# Shaping a nanobody against a Bacillales DNA-packaging protein

The surface this nanobody covers on the Bacillales DNA-packaging protein is largely helical: a patch of leucines and aromatic rings, bordered by aspartates, glutamines and neighbouring loops. All structures and binding effects described here are inferred by computation, and none has been measured.

Target sequence: MIKSQLDKLKIALGIKDDLQDDLLQLFLDDARNDILTWTNRVELSPSLESVQRQMATICYNMQGVEGQSSHSEGGISRSFDDLPQSIQNTINQSRLLKAVRYAT

Starting nanobody: EVQLVESGGGLVQPGRSLTLSCAASGFTFSTSIMGWYRQAPGKQRELVAAIGNKSTHYADSVKGRFTISRDNAKNSIYLQMNSLRPEDTALYYCARLLVRRGKLPAVYWGQGTQVTVSS

The two are predicted to dock like this:
Amino acid sequence: MIKSQLDKLKIALGIKDDLQDDLLQLFLDDARNDILTWTNRVELSPSLESVQRQMATICYNMQGVEGQSSHSEGGISRSFDDLPQSIQNTINQSRLLKAVRYAT
Amino acid sequence: EVQLVESGGGLVQPGRSLTLSCAASGFTFSTSIMGWYRQAPGKQRELVAAIGNKSTHYADSVKGRFTISRDNAKNSIYLQMNSLRPEDTALYYCARLLVRRGKLPAVYWGQGTQVTVSS
């Protein structure tokens, strides 16, 4: 059985209905866009698909949580440096170098 | 307490554009999913657009014509509505959406702003 990233996320979060699918997809899409940007990729590898779900879970758990997303500077968008170190390491290990920078 | 105040509605001709605004307070805006819903007379309230951190979702009926955006510094979201049609006539609500385990999402609504598209 092939399960979508959304189906896998729903299983991990214990969500059994489909009434929130469009909203859950926003978490997955935000994570995908960030990972692709940070890795210089156009599609995710299987290991990065797992990272996508982990990041979406973090965003789901952080909805409206004041103390973790802000400092005295107010509401801060999540950045690469705010991710758990294990996720940062996986992303850094998955980065593709731009060909033009290394062409001879 | 959650407060959502919509503005920018009005009467416009088909094919014209209108921008709705919503000012939010009483919750952590930057980590919240925000959206626009609409309700036409005699119909159920329907999601028009939603926005996460940067990603967006649109109802099929408005794709390509409407654009949702957010400004976290102003605690505000916007809906740019282009190429308006009579079918877009509705009361438009700003909404904060909370996705919850094992439950329907919690939805917090503003009072709404009327958009009327007619010849």

Numbering is sequential along each chain and follows no antibody scheme. Of the binder's three variable loops, CDR1 places Ile33 on target Leu23, Leu26 and Phe27, CDR2 runs beside target Asp30, and CDR3 reaches target Gln20, Tyr60 and Gln63. Each mutant is made from the reference, the best binder so far, and compared with it.

## CDR3 and the surface around target Leu23

V99W replaces a valine that nestles among target Gln20, Leu23, Leu24, Phe27 and Tyr60, with its backbone hydrogen-bonded to Gln63. The mutant scores below the reference. Its pose is too uncertain to read contacts from, but a site that closely surrounds valine probably has no room for an indole ring.

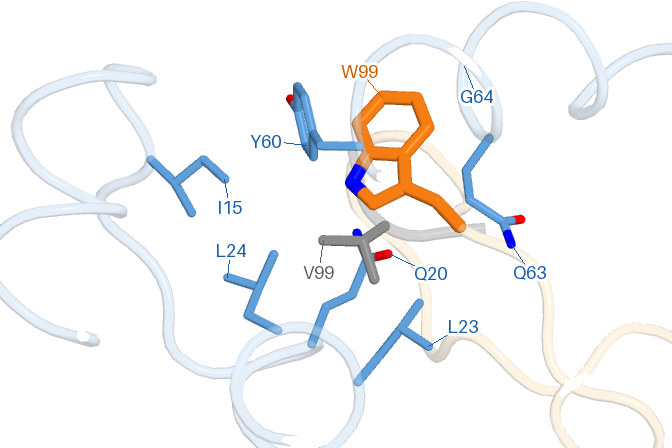
V99W is shown with the old side chain in gray, the new one in orange, and target residues including Leu23, Leu24 and Tyr60 in blue. Only one of the repeated predictions is pictured each time, with dashes for its possible hydrogen bonds; some don't hold up in repeat predictions, and the text doesn't count them.

L104S changes a leucine that only grazes target Leu19 and Gln20. It scores above the reference and is carried forward. Serine is just as peripheral, and binder Thr28 and Thr31 lose their contacts with target Gly64, so the contacts do not explain the gain. Removing a large hydrophobic side chain with little to bury against may help.

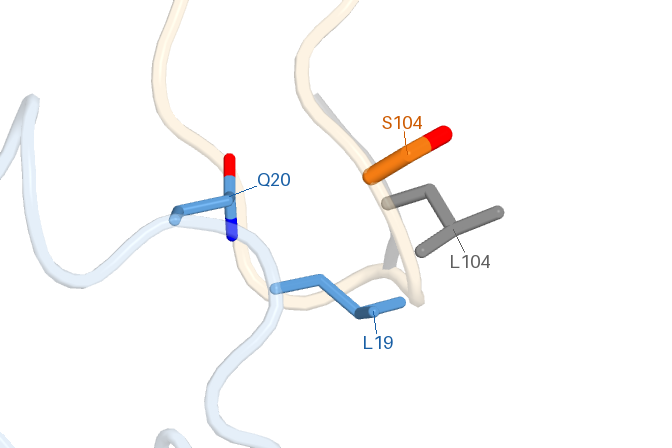
L104S is shown beside target Leu19 and Gln20.

T56Y and L97M come together: in CDR2, Thr56 skims target Leu26, while in CDR3, Leu97 rests on target Leu23. The pair scores below the reference. Both new side chains keep the old contacts, leaving no clear cause. Flexible methionine might fit less snugly than leucine, but either mutation could be responsible.

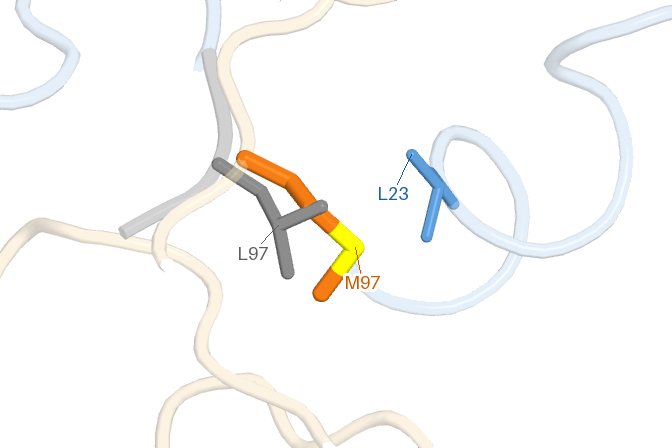
L97M is shown with target Leu23.

I51Y and K103Y put tyrosines at lightly engaged positions, Ile51 near target Leu26 and Lys103 near target Asp17 and Leu19. This mutant scores far below the reference. No reliable pose emerges. Either ring might disturb the shape of its loop, though their effects cannot be separated.

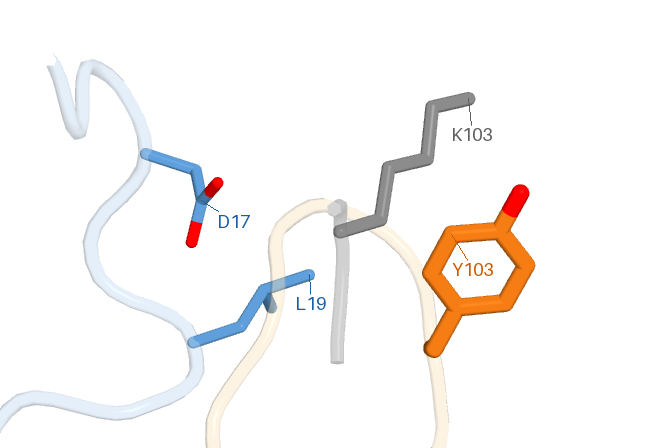
K103Y is laid onto the earlier design's pose, near target Asp17 and Leu19.

## CDR2 against target Leu26 and Asp30

A50V enlarges an alanine that scarcely reaches target Leu23 and Leu26. It scores below the reference. Valine now presses against both leucines, and binder Asn53 gains packing against target Asp30. Added contact is therefore no guarantee of improvement; perhaps the branched side chain crowds the base of the loop.

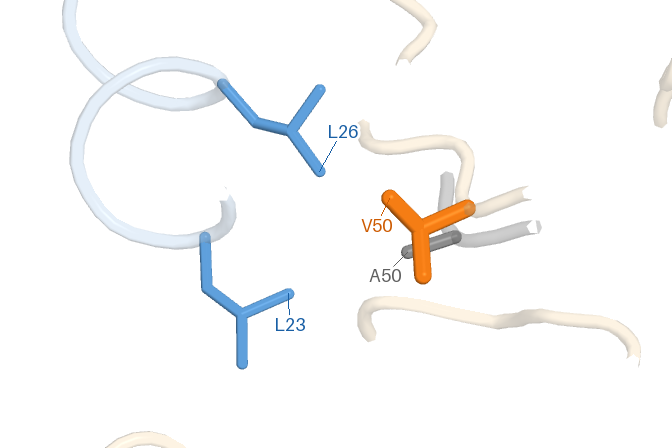
A50V is shown with target Leu23 and Leu26.

G52V adds a side chain where glycine lies lightly against target Leu26 and Asp30. The result scores below the reference. Valine packs against both, but binder Ile33 loses target Leu26, and the backbones of binder Asn53 and Lys54 lose their hydrogen bonds to target Asp30. The Asn53 side chain bonds there instead. Branching so near the backbone may shift the loop unfavorably.

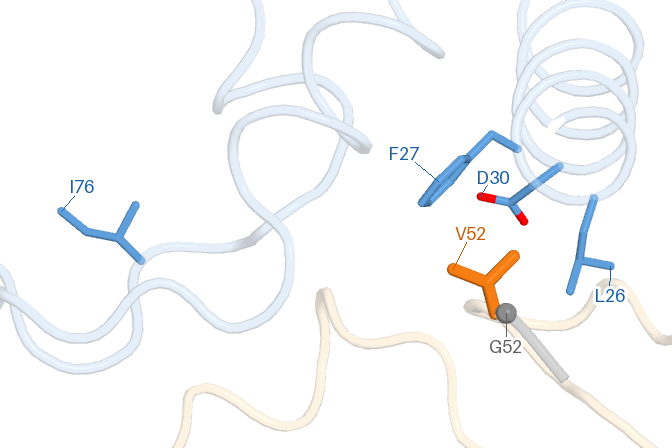
G52V is shown among target Leu26, Phe27, Asp30 and Ile76.

G52L and K54R change the same glycine along with a lysine whose backbone bonds to target Asp30. Together they score above the reference, and both are kept. Leu52 meets target Leu26, Asp30 and also Phe27, which valine does not reach, while Arg54 sits loosely near target Asp30, Asn33 and Asp34. Binder Ser55 trades a hydrogen bond to the backbone of target Asp30 for one to that of Leu26. Leucine's longer hydrophobic reach is a plausible benefit, although this mutant does not isolate it.

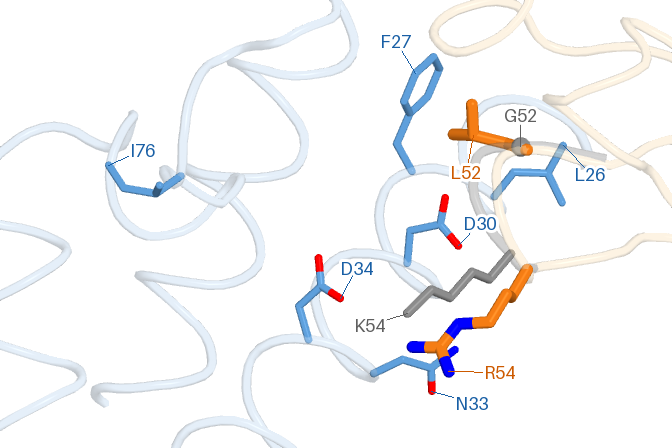
G52L and K54R are shown with target Leu26, Phe27, Asp30, Asn33 and Asp34.

## The CDR3 turn beside target Gln20

K103G removes the side chain of a lysine that, in the current reference, hydrogen-bonds to target Gln20 through its backbone. The mutant scores above the reference and takes its place. The glycine backbone bonds to target Asp17 as well as Gln20. Binder Val99 gains a backbone bond to target Tyr60, and binder Arg101 settles against target Leu13 and Tyr60, although binder Ser55 loses its bonds to target Asp30. Glycine permits backbone angles that other residues resist, which may let the turn seat more closely.

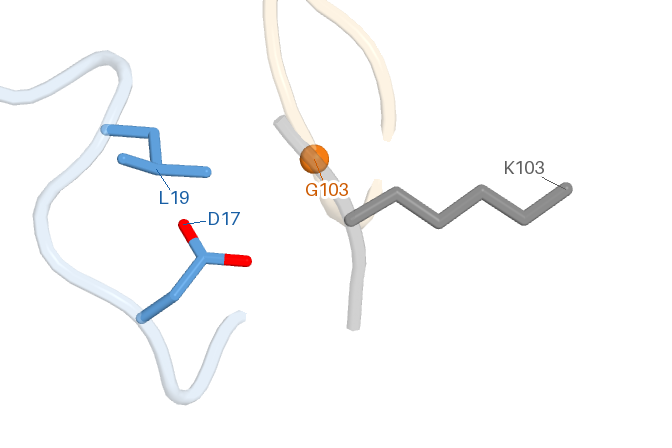
K103G is shown near target Asp17 and Leu19.

V99I and G102A each add a carbon, to the valine enclosed by the target's hydrophobic patch and to a glycine that brushes target Ile15, Asp17 and Gln20. The mutant scores about level with the reference, which stays. Ile99 retains valine's contacts and adds packing against target Gln63, while Ala102 remains marginal. These small enlargements appear tolerated, at least together.

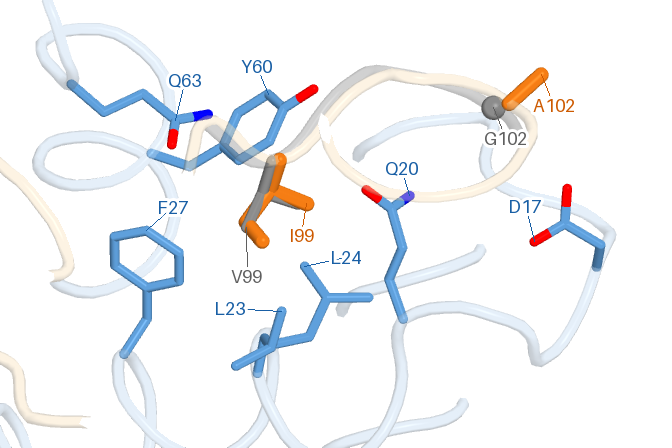
V99I and G102A are shown with target Asp17, Gln20, Leu23, Phe27, Tyr60 and Gln63.

## The hydrophobic patch and its acidic border

L52K puts a charge where leucine lies against target Leu26 and Phe27. It scores below the reference. Lysine keeps those contacts and forms a salt bridge with target Asp30, but it also approaches the positive target Arg78, and binder Ile33 loses its packing against target Leu23 and Leu26. Repulsion and poorer hydrophobic packing probably outweigh the salt bridge.

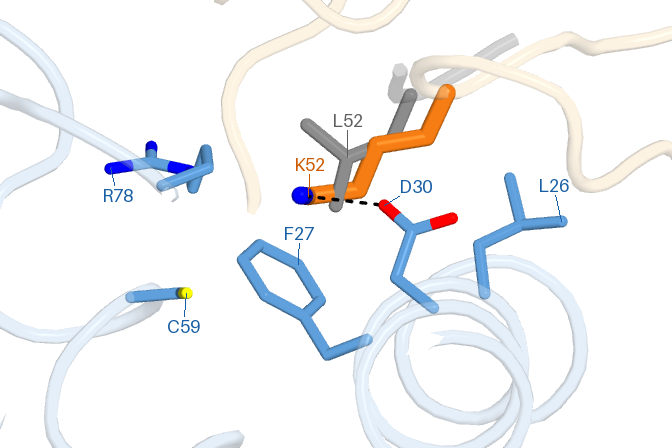
L52K is shown with target Leu26, Phe27, Asp30 and Arg78.

I33W replaces the CDR1 isoleucine that spans target Leu23, Leu26 and Phe27. This mutant scores far below the reference. It cannot be placed on the target with confidence. Tryptophan is hydrophobic too, so the likely problem is shape, with a broad, rigid ring holding the surfaces apart.

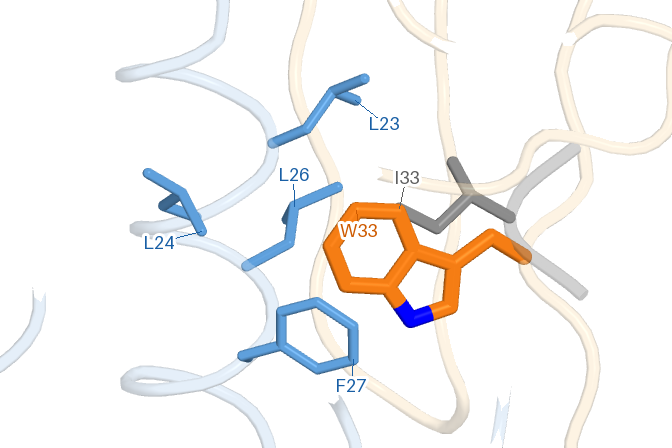
I33W is shown with target Leu23, Leu24, Leu26 and Phe27.

L52V and H57R shorten the leucine on target Leu26 and Phe27 and replace a histidine resting on target Asp22. The combination scores below the reference. Arg57 forms salt bridges with target Asp22 and Asp29, but Val52 falls short of target Phe27, and binder Ile33 loses target Leu26. The resemblance to G52V casts suspicion on valine without clearing arginine.

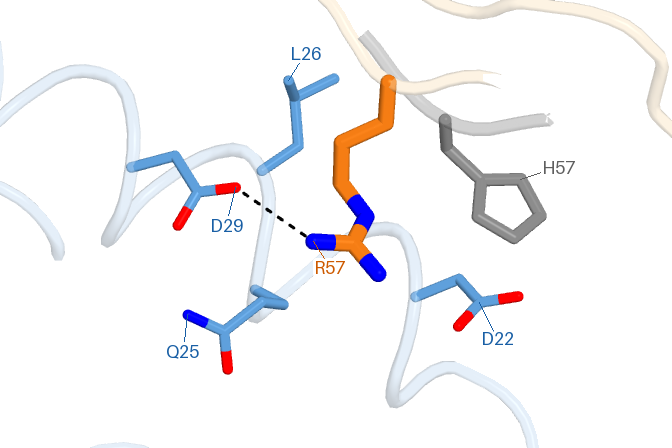
H57R is shown with target Asp22, Gln25, Leu26 and Asp29.

## The rim formed by CDR2 and CDR3

S104R changes the serine at the fringe of target Leu19 and Gln20. It scores about the same as the reference and is not kept. Arginine makes equally slight contact, suggesting that its charge points mostly into solvent.

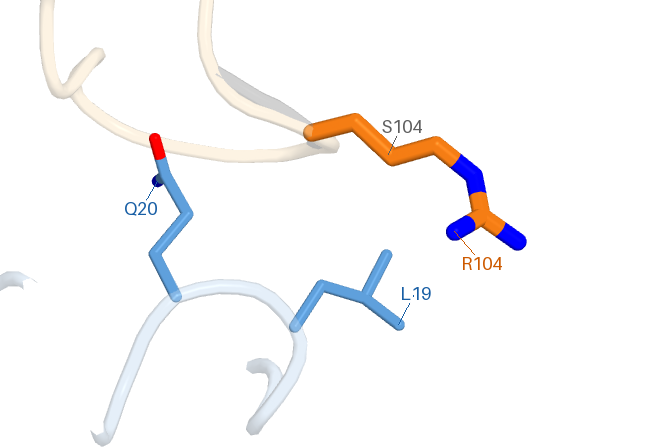
S104R is shown beside target Leu19 and Gln20.

S55F and P105S alter both loops. Ser55 hydrogen-bonds to the backbone of target Leu26 and fits against Leu26, Asp29 and Asp30; Pro105 lies on target Gln20 and Leu23. The mutant scores far below the reference. Phe55 contacts target Asp29, Asp30 and Asn33 but lacks the hydrogen bond, and Ser105 exchanges proline's packing for a bond to target Gln20. Binder Arg54 loses its salt bridge to target Asp34, and CDR3 loses contacts with target Tyr60. A nonpolar ring among acids, a loosened CDR3, or both could account for the drop.

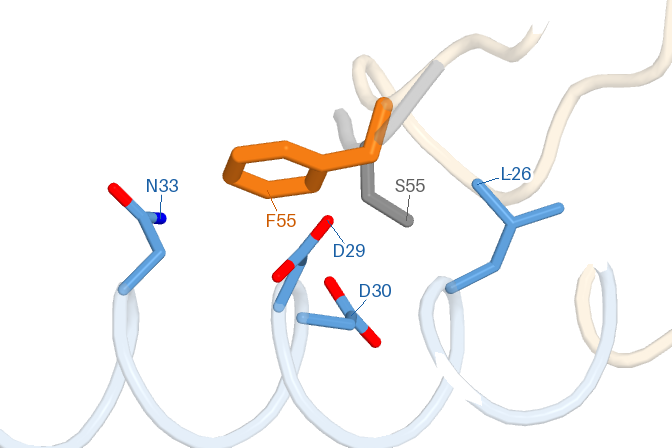
S55F is shown with target Leu26, Asp29, Asp30 and Asn33.

S104D puts a negative charge on the position skirting target Leu19 and Gln20. It scores on a par with the reference, so serine stays. Aspartate hardly engages either residue, and charge of either sign seems to matter little here.

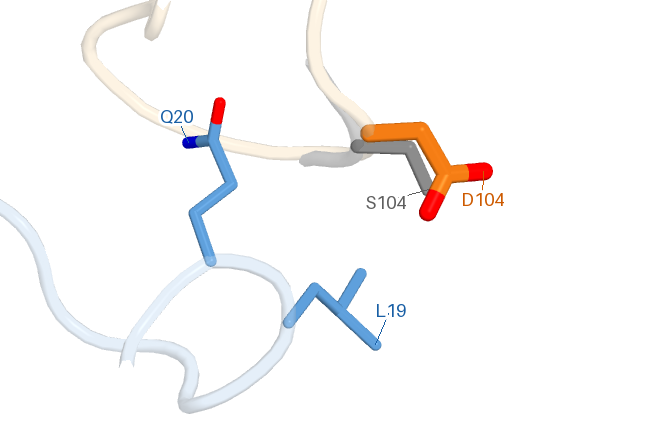
S104D is shown beside target Leu19 and Gln20.

R54K and H57Y replace the arginine that pairs with target Asp34 and the histidine against target Asp22. The mutant scores about even with the reference and is set aside. Lys54 loses the salt bridge but bonds through its backbone to target Asp30, and Tyr57 keeps histidine's contact. The salt bridge thus looks dispensable, which indirectly points to binder Leu52 in the earlier paired gain.

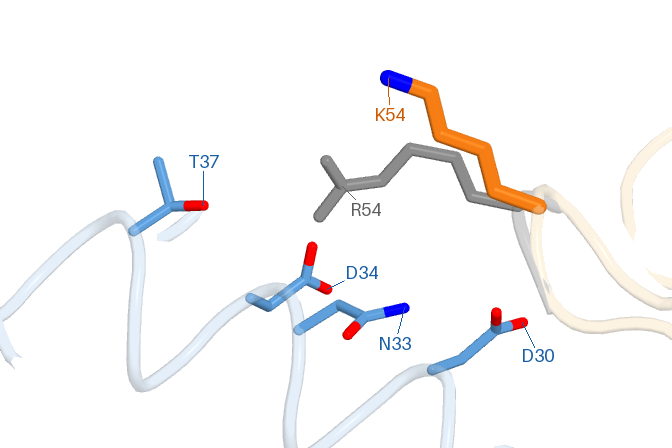
R54K is shown with target Asp30, Asn33, Asp34 and Thr37.

T56W enlarges the threonine that skims target Leu26. It scores neither clearly above nor below the reference, and threonine remains. Tryptophan makes no closer contact, while binder Asn53 and Arg54 rearrange their bonds around target Asp30 and Asn33. The ring probably faces away from the interface, where there is room for it.

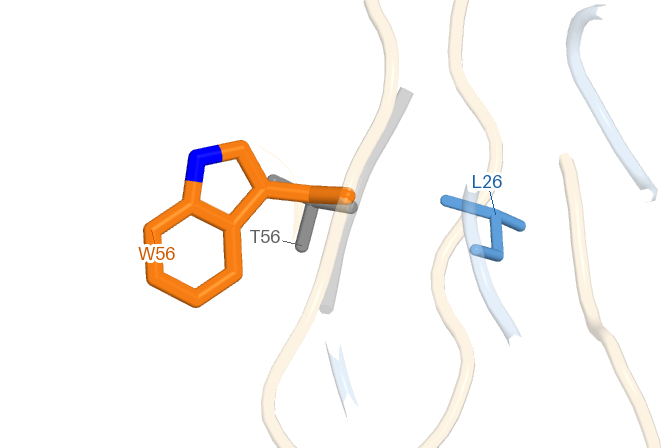
T56W is shown near target Leu26.

L98Q makes a polar residue of the leucine leaning on target Gln63. The mutant scores roughly level with the reference and is not carried forward. Glutamine only brushes target Gln20 and Gln63, so leucine's packing seems to contribute little.

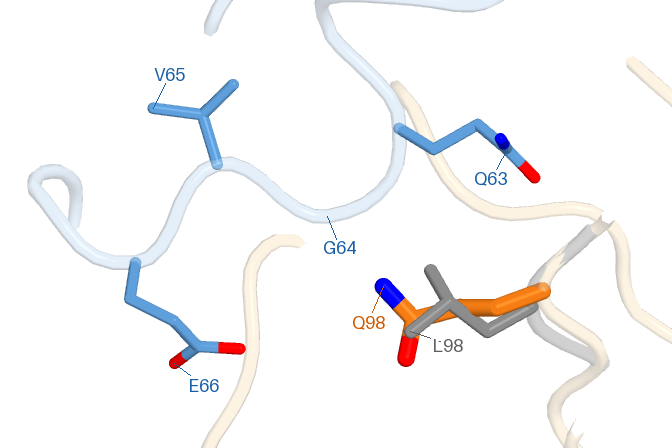
L98Q is shown with target Gln63, Gly64, Val65 and Glu66.

S104A removes the hydroxyl from the serine near target Leu19 and Gln20. It scores much like the reference, which is retained. Alanine stays peripheral, and a new salt bridge between binder Arg96 and target Glu66 brings no evident benefit. Since alanine, arginine and aspartate all match serine, the gain from L104S probably comes from losing leucine.

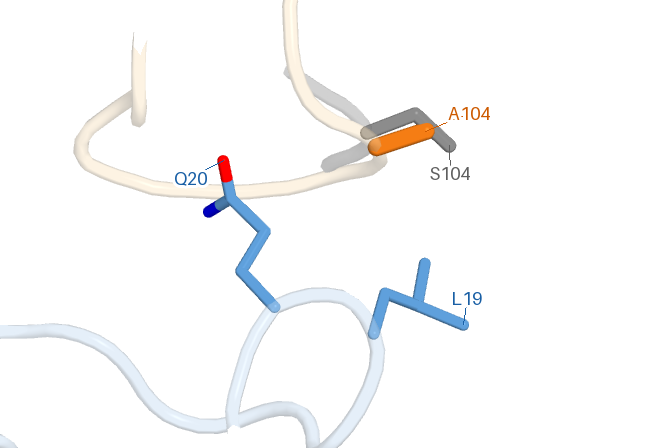
S104A is shown beside target Leu19 and Gln20.

## The whole interface

The best design carries G52L, K54R, K103G and L104S. It scores far above the starting nanobody, and its interface is predicted with moderate confidence.

Final nanobody: EVQLVESGGGLVQPGRSLTLSCAASGFTFSTSIMGWYRQAPGKQRELVAAILNRSTHYADSVKGRFTISRDNAKNSIYLQMNSLRPEDTALYYCARLLVRRGGSPAVYWGQGTQVTVSS

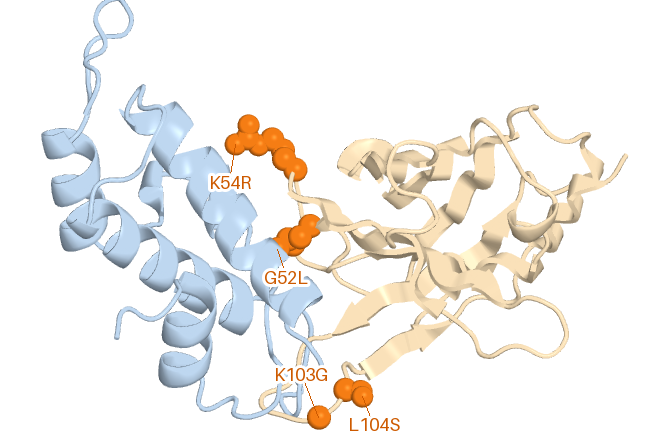
The final complex is shown with the target in pale blue, the binder in pale orange, and the side chains that differ from the start as orange spheres.

The predictions favor medium-sized aliphatic side chains over the patch formed by target Leu23, Leu26 and Phe27. On the binder, that means isoleucine at 33, valine or isoleucine at 99, and at 52 a leucine, which reaches target Phe27 without bringing a charge. Around this core, they favor glycine at 103, with the CDR3 backbone hydrogen-bonded to target Asp17, Gln20, Tyr60 and Gln63. The binder's small, polar Ser55 and rigid Pro105 are best retained, though they are only tested together.

Binder positions 54, 56, 57 and 98 accept some substitutions, and 104 does better with a small or charged residue than with leucine. The predictions disfavor tryptophan at 33 or 99, valine at 50 or 52, lysine at 52, and paired tyrosines at 51 and 103. They also argue against giving up close hydrophobic packing in exchange for salt bridges to the target's acidic border.